Side-chain replacements in an antibody Fv designed against a TusA family sulfurtransferase

The target is a sulfurtransferase TusA family protein from an unclassified Mesorhizobium.

Target sequence: MAGGTAVYDLKGLNCPLPVLKAKKRLARMQPGSRLWLETTDPLAVIDIPAFCSDAGHQLIETAAVSGGHRFLVERGGTI

Starting Fv, with each chain numbered sequentially: VH: EVQLVESGGGLVQPGGSLRLSCAASGFTLSNYLMHWVRQAPGKGLEWVASIVNSNGLISYADSVKGRFTISADTSKNTAYLQMNSLRAEDTAVYYCARTNSRFYGPDSDSKYNYWGQGTLVTVSS VL: DIQMTQSPSSLSASVGDRVTITCRASQSDGNIQIAWYQQKPGKAPKLLIYSTSNLDSGVPSRFSGSRSGTDFTLTISSLQPEDFATYYCQQLNVNLALTFGQGTKVELK

In silico complex, binder last:
Amino acid sequence: MAGGTAVYDLKGLNCPLPVLKAKKRLARMQPGSRLWLETTDPLAVIDIPAFCSDAGHQLIETAAVSGGHRFLVERGGTI
Amino acid sequence: EVQLVESGGGLVQPGGSLRLSCAASGFTLSNYLMHWVRQAPGKGLEWVASIVNSNGLISYADSVKGRFTISADTSKNTAYLQMNSLRAEDTAVYYCARTNSRFYGPDSDSKYNYWGQGTLVTVSS
Amino acid sequence: DIQMTQSPSSLSASVGDRVTITCRASQSDGNIQIAWYQQKPGKAPKLLIYSTSNLDSGVPSRFSGSRSGTDFTLTISSLQPEDFATYYCQQLNVNLALTFGQGTKVELK
Repeated sequence: MAGGTAVYDLKGLNCPLPVLKAKKRLARMQPGSRLWLETTDPLAVIDIPAFCSDAGHQLIETAAVSGGHRFLVERGGTI
Repeated sequence: EVQLVESGGGLVQPGGSLRLSCAASGFTLSNYLMHWVRQAPGKGLEWVASIVNSNGLISYADSVKGRFTISADTSKNTAYLQMNSLRAEDTAVYYCARTNSRFYGPDSDSKYNYWGQGTLVTVSS
Repeated sequence: DIQMTQSPSSLSASVGDRVTITCRASQSDGNIQIAWYQQKPGKAPKLLIYSTSNLDSGVPSRFSGSRSGTDFTLTISSLQPEDFATYYCQQLNVNLALTFGQGTKVELK
């Protein structure tokens, strides 16, 4: 255990890859579980929220980190 | 169809204030990266401010920090630029622009970027 | 942050000429993606190229974008009368700031 929520490293990837990889990873997770996504693509700040809204996941938090952003996403119950 | 319409420009004295509006139609602005970009007469494009309203991310150019405030009102589908302590160098045409996520384009026209027509702000005595 | 230095600042050309405009990034980050805009007097900028080489919808195929290291290039393969305009490169950084080049005016010779 990483002492908390798992971190999915998507740094260095450009649109659309961060969303496509996040989509695949979240589909294998249990509803209600959470995942940090770490990105460097500036467009992730619009792609990740839009993906969460469209897919029924909850975007809990967005935070700046060195060279990019991290997004806390909660897997929704809808399939 | 996606449209952006700026308003609120005009003539103002140094030290004065104006509020610019960017009325959006054909999309819900909360999930997009919205910008204000200005262009002084005979000069190039200069970015002013950006907002992603859905997650609260806001950024300003150093030249306007502390004087300008970008905001959005989702109930009116409108972005705003509050400009205070105006200076002569703020004289420009101000454009509102939207950067589309190519993954979640709002419609079938697939344009990556949309711009308003611009509104002129003149700061002079 | 990345600065964009655009060259030339202006050029004169004839209809049918091949026109090349260069924009140089101050850093050699392999993740840099840029856009190219066209602007005519009294009008808002129009996007031509996004993500370095992708044509926006409705843009003629005579426009193309490419990269070599930190040099990004907009090429017009055969200049048309409607192409006399000012061109800008632009980069979006991680702090959501847009960085524009200073522009290149393409004029009729």

All structures and effects on binding described here are computed, and none has been measured.

1. The first design combines heavy-chain L33W in CDR-H1 with light-chain L96F in CDR-L3. The leucines rest against target I46 and V45, respectively, neighbours on one helix. The pair is predicted to diminish binding. No reliable pose emerges; the aromatic rings may crowd the helix, but their effects cannot be separated here.

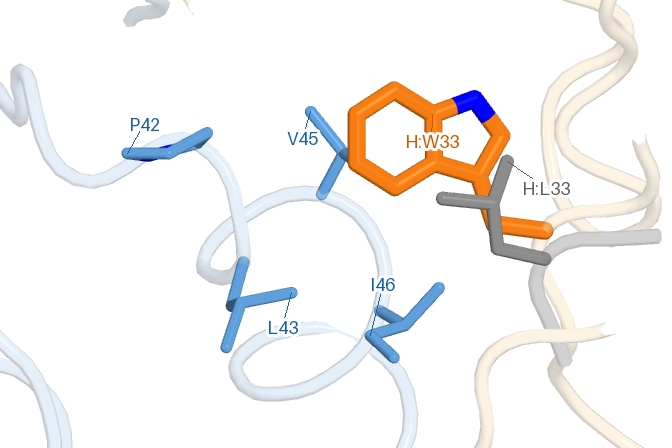
Heavy-chain L33W near target V45 and I46, with the old side chain gray, the new one orange and target residues blue. The close-ups each come from a single predicted structure, whose polar contacts are dashed; the text follows the consensus of the predictions, so the two can differ.

2. Heavy-chain N100S/Y112W changes two CDR-H3 residues that only graze target I46 and L43, respectively. The modelled interaction gets much weaker, and the binder cannot be placed with confidence. Such slight contacts do not explain the loss, though either residue might support the loop's shape.

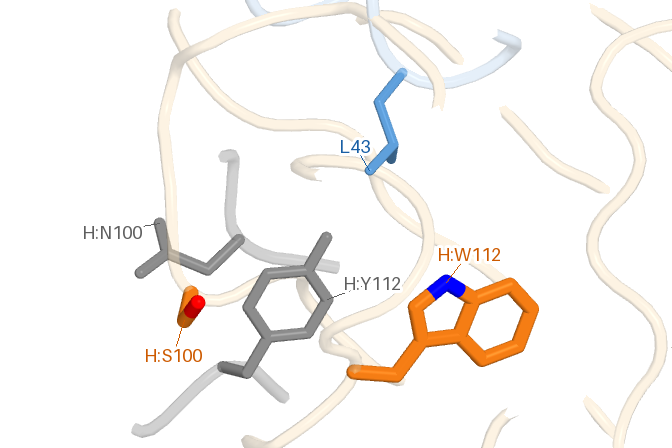
Heavy-chain N100S/Y112W with target L43.

3. Light-chain N31Q lengthens a CDR-L1 side chain that lies against G12 in a target loop. This replacement is predicted to boost binding and is carried forward. Glutamine keeps that contact, packs against target T40, and hydrogen-bonds to target N14, T40 and the L13 backbone, although heavy-chain N55 loses its bond to the target V45 backbone. The extra methylene probably brings the amide within reach of these polar loops.

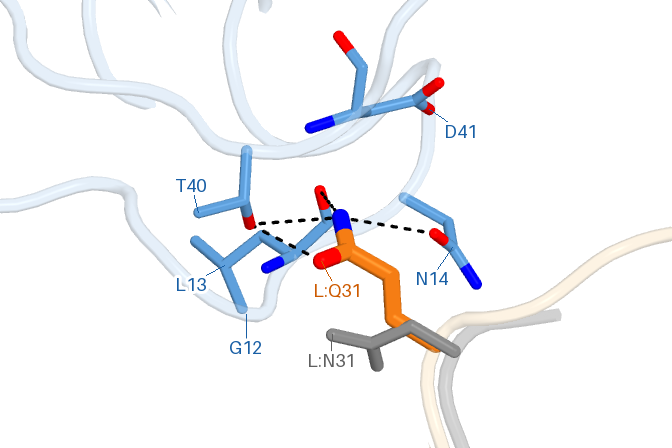
Light-chain N31Q among target G12, L13, N14 and T40.

4. Heavy-chain L33P/F103H alters the leucine on target I46 and a CDR-H3 phenylalanine that packs against target V19, L20 and D47, its backbone hydrogen-bonding to D47. The combination is predicted to be severely damaging. There is no dependable pose to inspect. Proline could distort the backbone, and histidine offers a smaller, more polar ring to a largely nonpolar patch; either might be responsible.

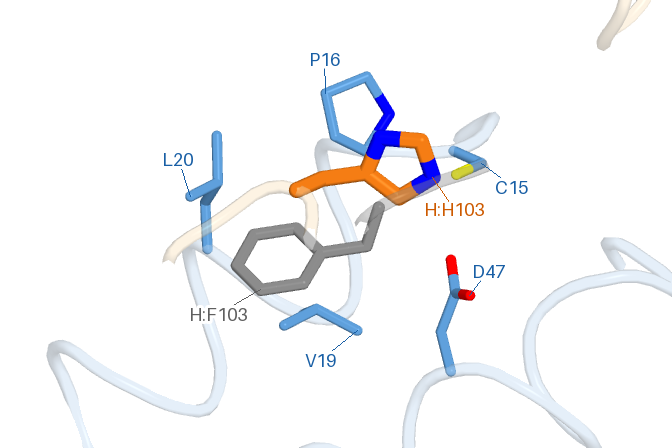
Heavy-chain F103H near target V19, L20 and D47.

5. The same phenylalanine changes in heavy-chain F103Y, now paired with light-chain Q33E at a CDR-L1 position that just brushes target N14. Relative to the best design so far, the modelled interaction gets far weaker. With no trustworthy pose, this design cannot distinguish the effect of the added hydroxyl from that of the new negative charge.

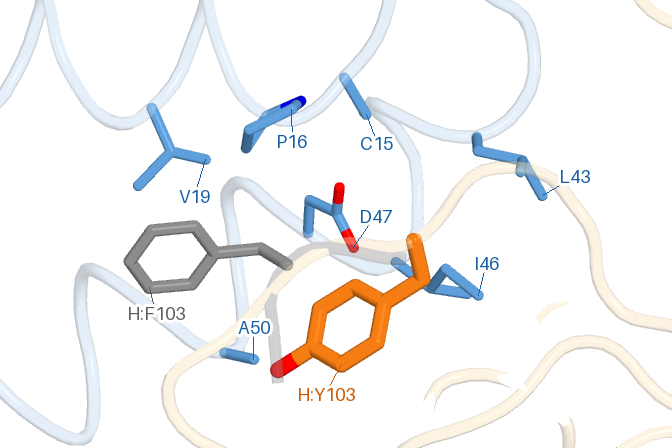
Heavy-chain F103Y near target V19, D47 and A50.

6. Heavy-chain S108G removes a CDR-H3 side chain that has no persistent contact with the target. The replacement is predicted to diminish binding. Glycine makes no steady contact either, but others shift: heavy-chain R102 loses its packing on target L43 and its backbone bond to D47, while heavy-chain N55, S101 and Y104 gain contacts. A more flexible loop is one possible cause.

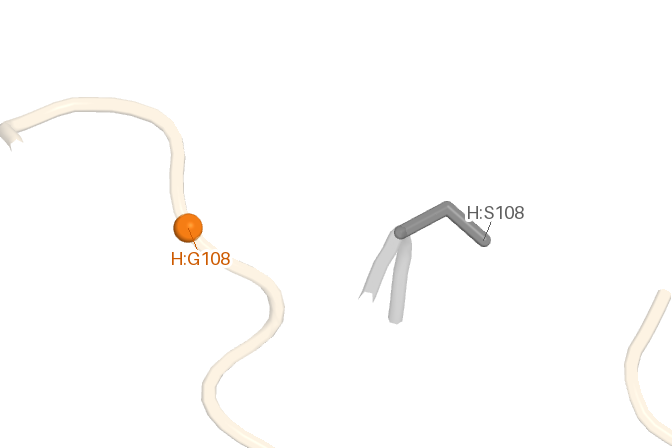
Heavy-chain S108G, with no target residue near enough to be drawn.

7. In heavy-chain N55V/Y104R, the original CDR-H2 asparagine barely reaches target V45, P49 and T62, while the CDR-H3 tyrosine lies against target A50, F51 and D54. The modelled interaction gets stronger, and both replacements are kept. Valine packs against target P49 and T62, and arginine retains A50 while forming a salt bridge with D54. Elsewhere, heavy-chain L57 gains target H69 and light-chain Q31 adds contacts with target N14. Nonpolar packing and charge pairing are both plausible contributors, but neither is isolated.

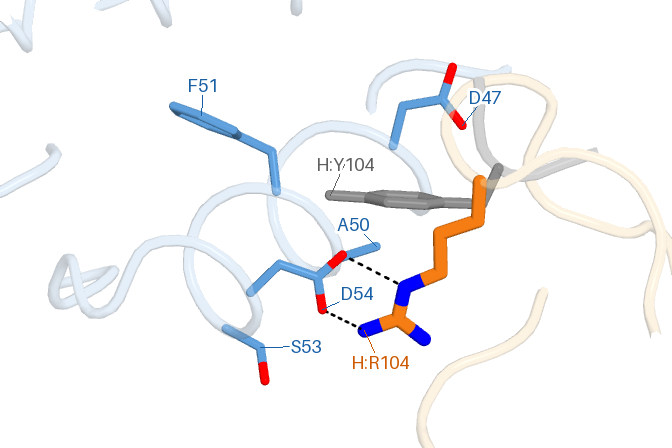
Heavy-chain Y104R beside target A50, F51 and D54.

8. Light-chain N93D introduces a negative charge at a CDR-L3 position that lightly touches target P42. It is predicted to be damaging. Aspartate touches P42 just as lightly, while the recently gained contacts with target H69 and N14 disappear. The acid finds no charged partner on the target, but the contacts offer no clear explanation.

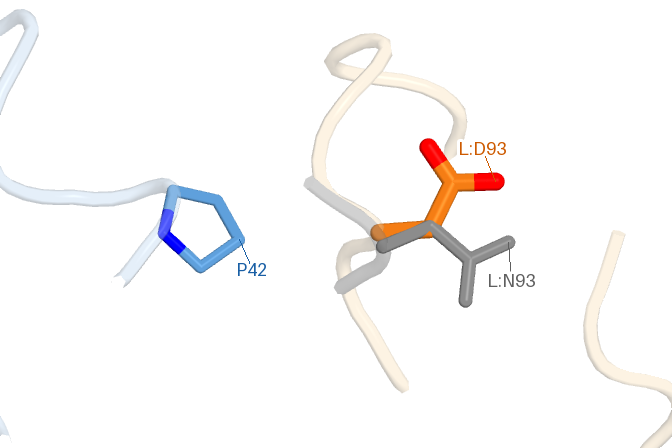
Light-chain N93D next to target P42.

9. Heavy-chain F103N/R104D replaces the ring now packed against target V19, D47 and F51, together with the arginine paired with target D54. Together they are predicted to diminish binding sharply. Asparagine only skims target P16, V19 and D47, and aspartate makes no lasting contact. The loss probably reflects some combination of reduced packing and an acid placed near the acidic target D54.

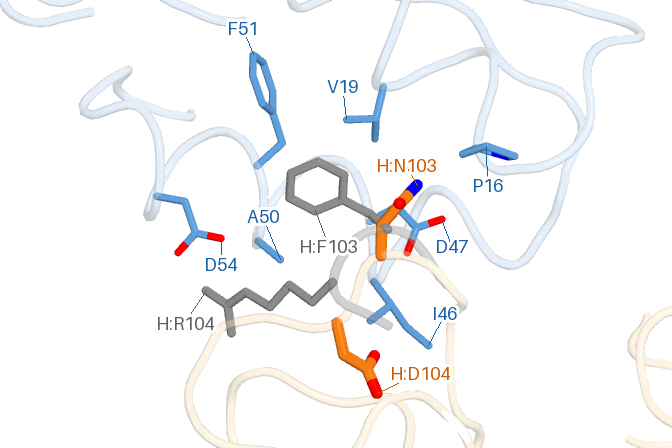
Heavy-chain F103N/R104D near target V19, D47, F51 and D54.

10. Light-chain L96T puts a shorter, polar residue in place of the leucine against target V45. The modelled interaction gets much weaker, leaving no credible pose. Threonine may be unable to reproduce leucine's close nonpolar fit.

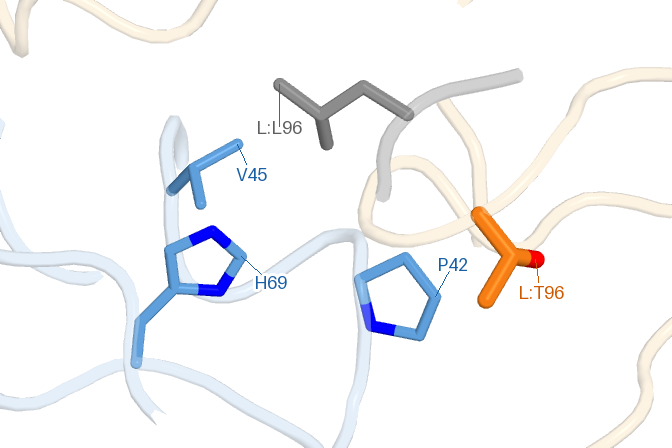
Light-chain L96T near target P42, V45 and H69.

11. Heavy-chain V52L enlarges a CDR-H2 residue that makes only marginal contact with target V45 in the best design so far. This replacement is predicted to be highly damaging. No pose is well supported, so the cause is uncertain, but the position may need valine's compact, branched shape.

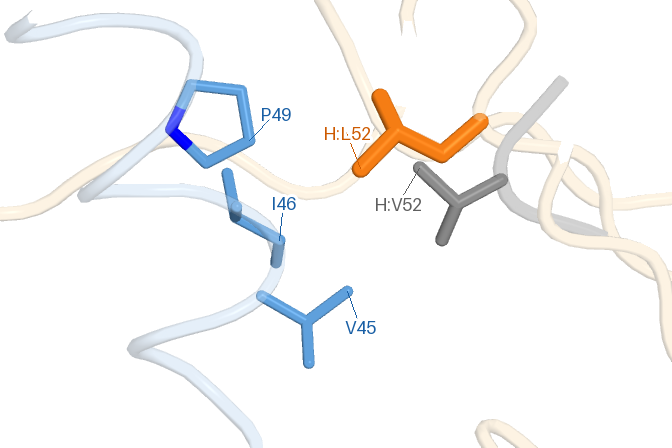
Heavy-chain V52L near target V45, I46 and P49.

12. Light-chain L96F returns on its own, again replacing the leucine on target V45. It is predicted to diminish binding greatly. The ring reaches target P42, V45 and H69, but heavy-chain L57 loses H69 and light-chain Q31 loses hydrogen bonds to target L13 and N14. The added bulk may shift how the binder sits. Taken with threonine, this suggests a site that needs leucine's size as well as its nonpolar character.

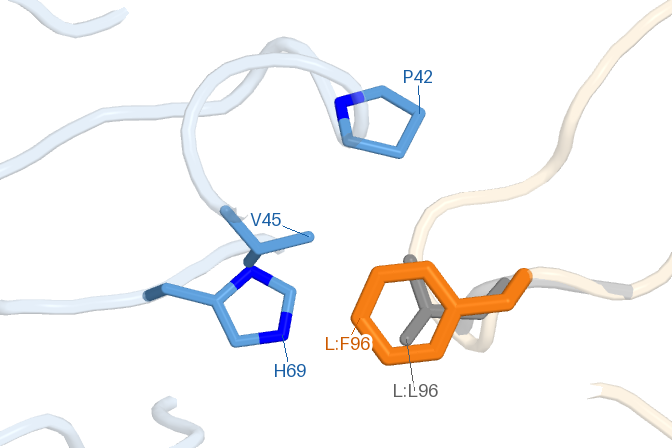
Light-chain L96F against target P42, V45 and H69.

13. Heavy-chain S54R/F103Y changes a CDR-H2 serine with no stable target contact and the phenylalanine on target V19, D47 and F51. The pair is predicted to be advantageous and becomes the best design so far. Arginine packs against target P49 and hydrogen-bonds to its backbone. Tyrosine preserves the ring's contacts, adds target A50 and hydrogen-bonds to target D54. Heavy-chain R102 also gains target P16, although contacts with H69 and N14 are lost. Either replacement could supply the gain. Tyrosine's fit here casts suspicion on light-chain Q33E in design 5, though the surrounding sequence has since changed.

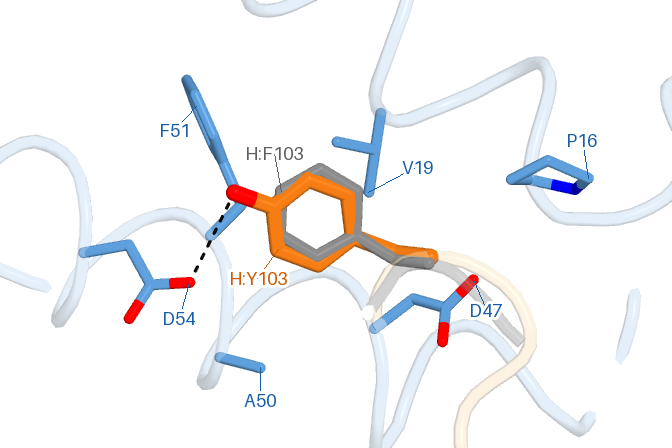
Heavy-chain F103Y among target V19, D47, A50, F51 and D54.

14. Heavy-chain L57V/S101R shortens the CDR-H2 leucine on target V45 and replaces a CDR-H3 serine hydrogen-bonded to target D47. The modelled interaction gets weaker. Valine leaves V45 and only grazes target H69. Arginine packs against target I46, D47 and A50 and forms a salt bridge with D54, but heavy-chain Y103 loses its bond to D54 and heavy-chain R104 loses target A50. Lost packing, competition around D54, or both may outweigh the new salt bridge.

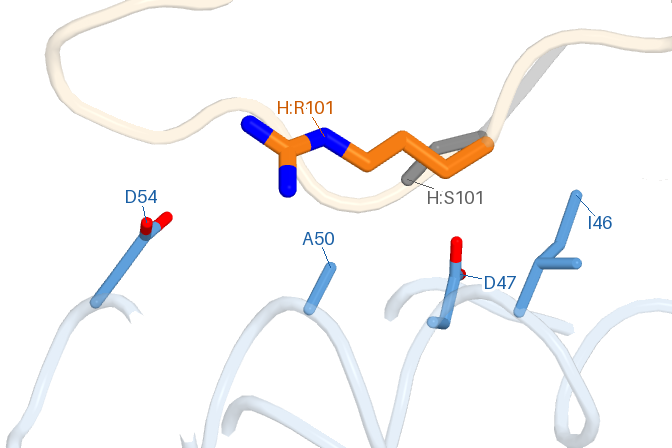
Heavy-chain S101R beside target I46, D47, A50 and D54.

15. Light-chain Q31K replaces the glutamine that packs against target G12 and T40 and hydrogen-bonds to T40 and the L13 backbone. The change is predicted to be tolerated, with binding about the same, and glutamine is retained. Lysine keeps only the G12 contact. Those hydrogen bonds therefore seem dispensable, and side-chain length may matter more than the amide itself.

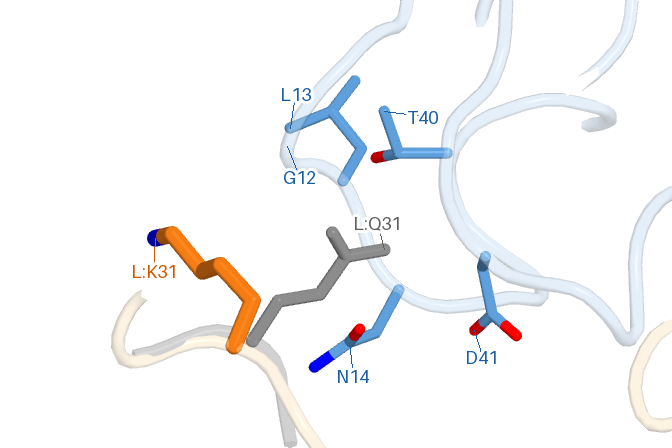
Light-chain Q31K near target G12, L13 and T40.

16. Heavy-chain L33Q substitutes a polar side chain for the leucine on target I46. Here the modelled interaction gets far weaker. Glutamine still packs against I46, but light-chain L96 loses target V45. An amide probably suits this nonpolar patch poorly and may disturb the adjoining packing.

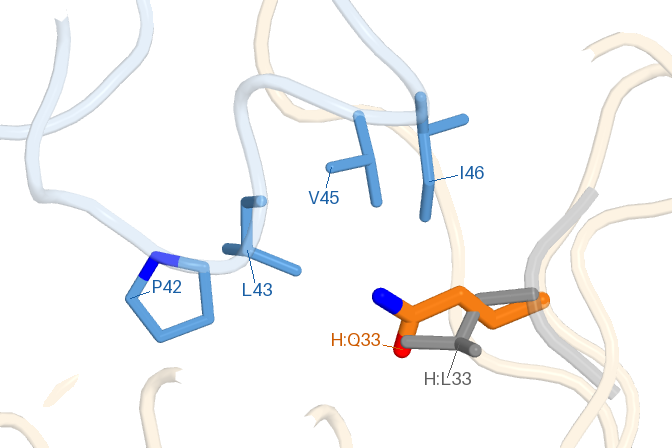
Heavy-chain L33Q near target V45 and I46.

The best design overall is design 13, which carries heavy-chain S54R/N55V/F103Y/Y104R and light-chain N31Q. It is predicted to bind much more strongly than the starting Fv, with moderate confidence in the modelled interface.

Final sequence: VH: EVQLVESGGGLVQPGGSLRLSCAASGFTLSNYLMHWVRQAPGKGLEWVASIVNRVGLISYADSVKGRFTISADTSKNTAYLQMNSLRAEDTAVYYCARTNSRYRGPDSDSKYNYWGQGTLVTVSS VL: DIQMTQSPSSLSASVGDRVTITCRASQSDGQIQIAWYQQKPGKAPKLLIYSTSNLDSGVPSRFSGSRSGTDFTLTISSLQPEDFATYYCQQLNVNLALTFGQGTKVELK

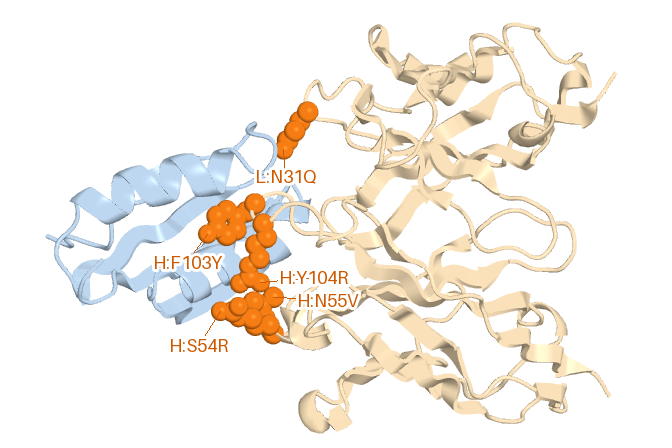
The final complex, with the target pale blue, the binder pale orange and side chains that differ from the start as orange spheres.

The predictions favor a binder that covers the target's helical stretch from P42 to D54 with closely fitted nonpolar residues and nearby polar partners. Leucine is favored at heavy-chain 33 against target I46, and at light-chain 96 and probably heavy-chain 57 against target V45, with valine retained at heavy-chain 52. In CDR-H3, the favored arrangement has S101 and the R102 backbone bonding to target D47, an aromatic ring at 103 over target V19 and F51, and Y103 and R104 engaging target D54. Heavy-chain R54 and V55 cover target P49, though each was tested only in a pair. Light-chain 31 accepts a long polar residue, glutamine or lysine, beside target G12.

The predictions disfavor polar residues against target V45 and I46, extra bulk at light-chain 96 or heavy-chain 52, and glycine at heavy-chain 108. Every design that adds an acid also fares worse in the models, although only light-chain N93D tests this alone.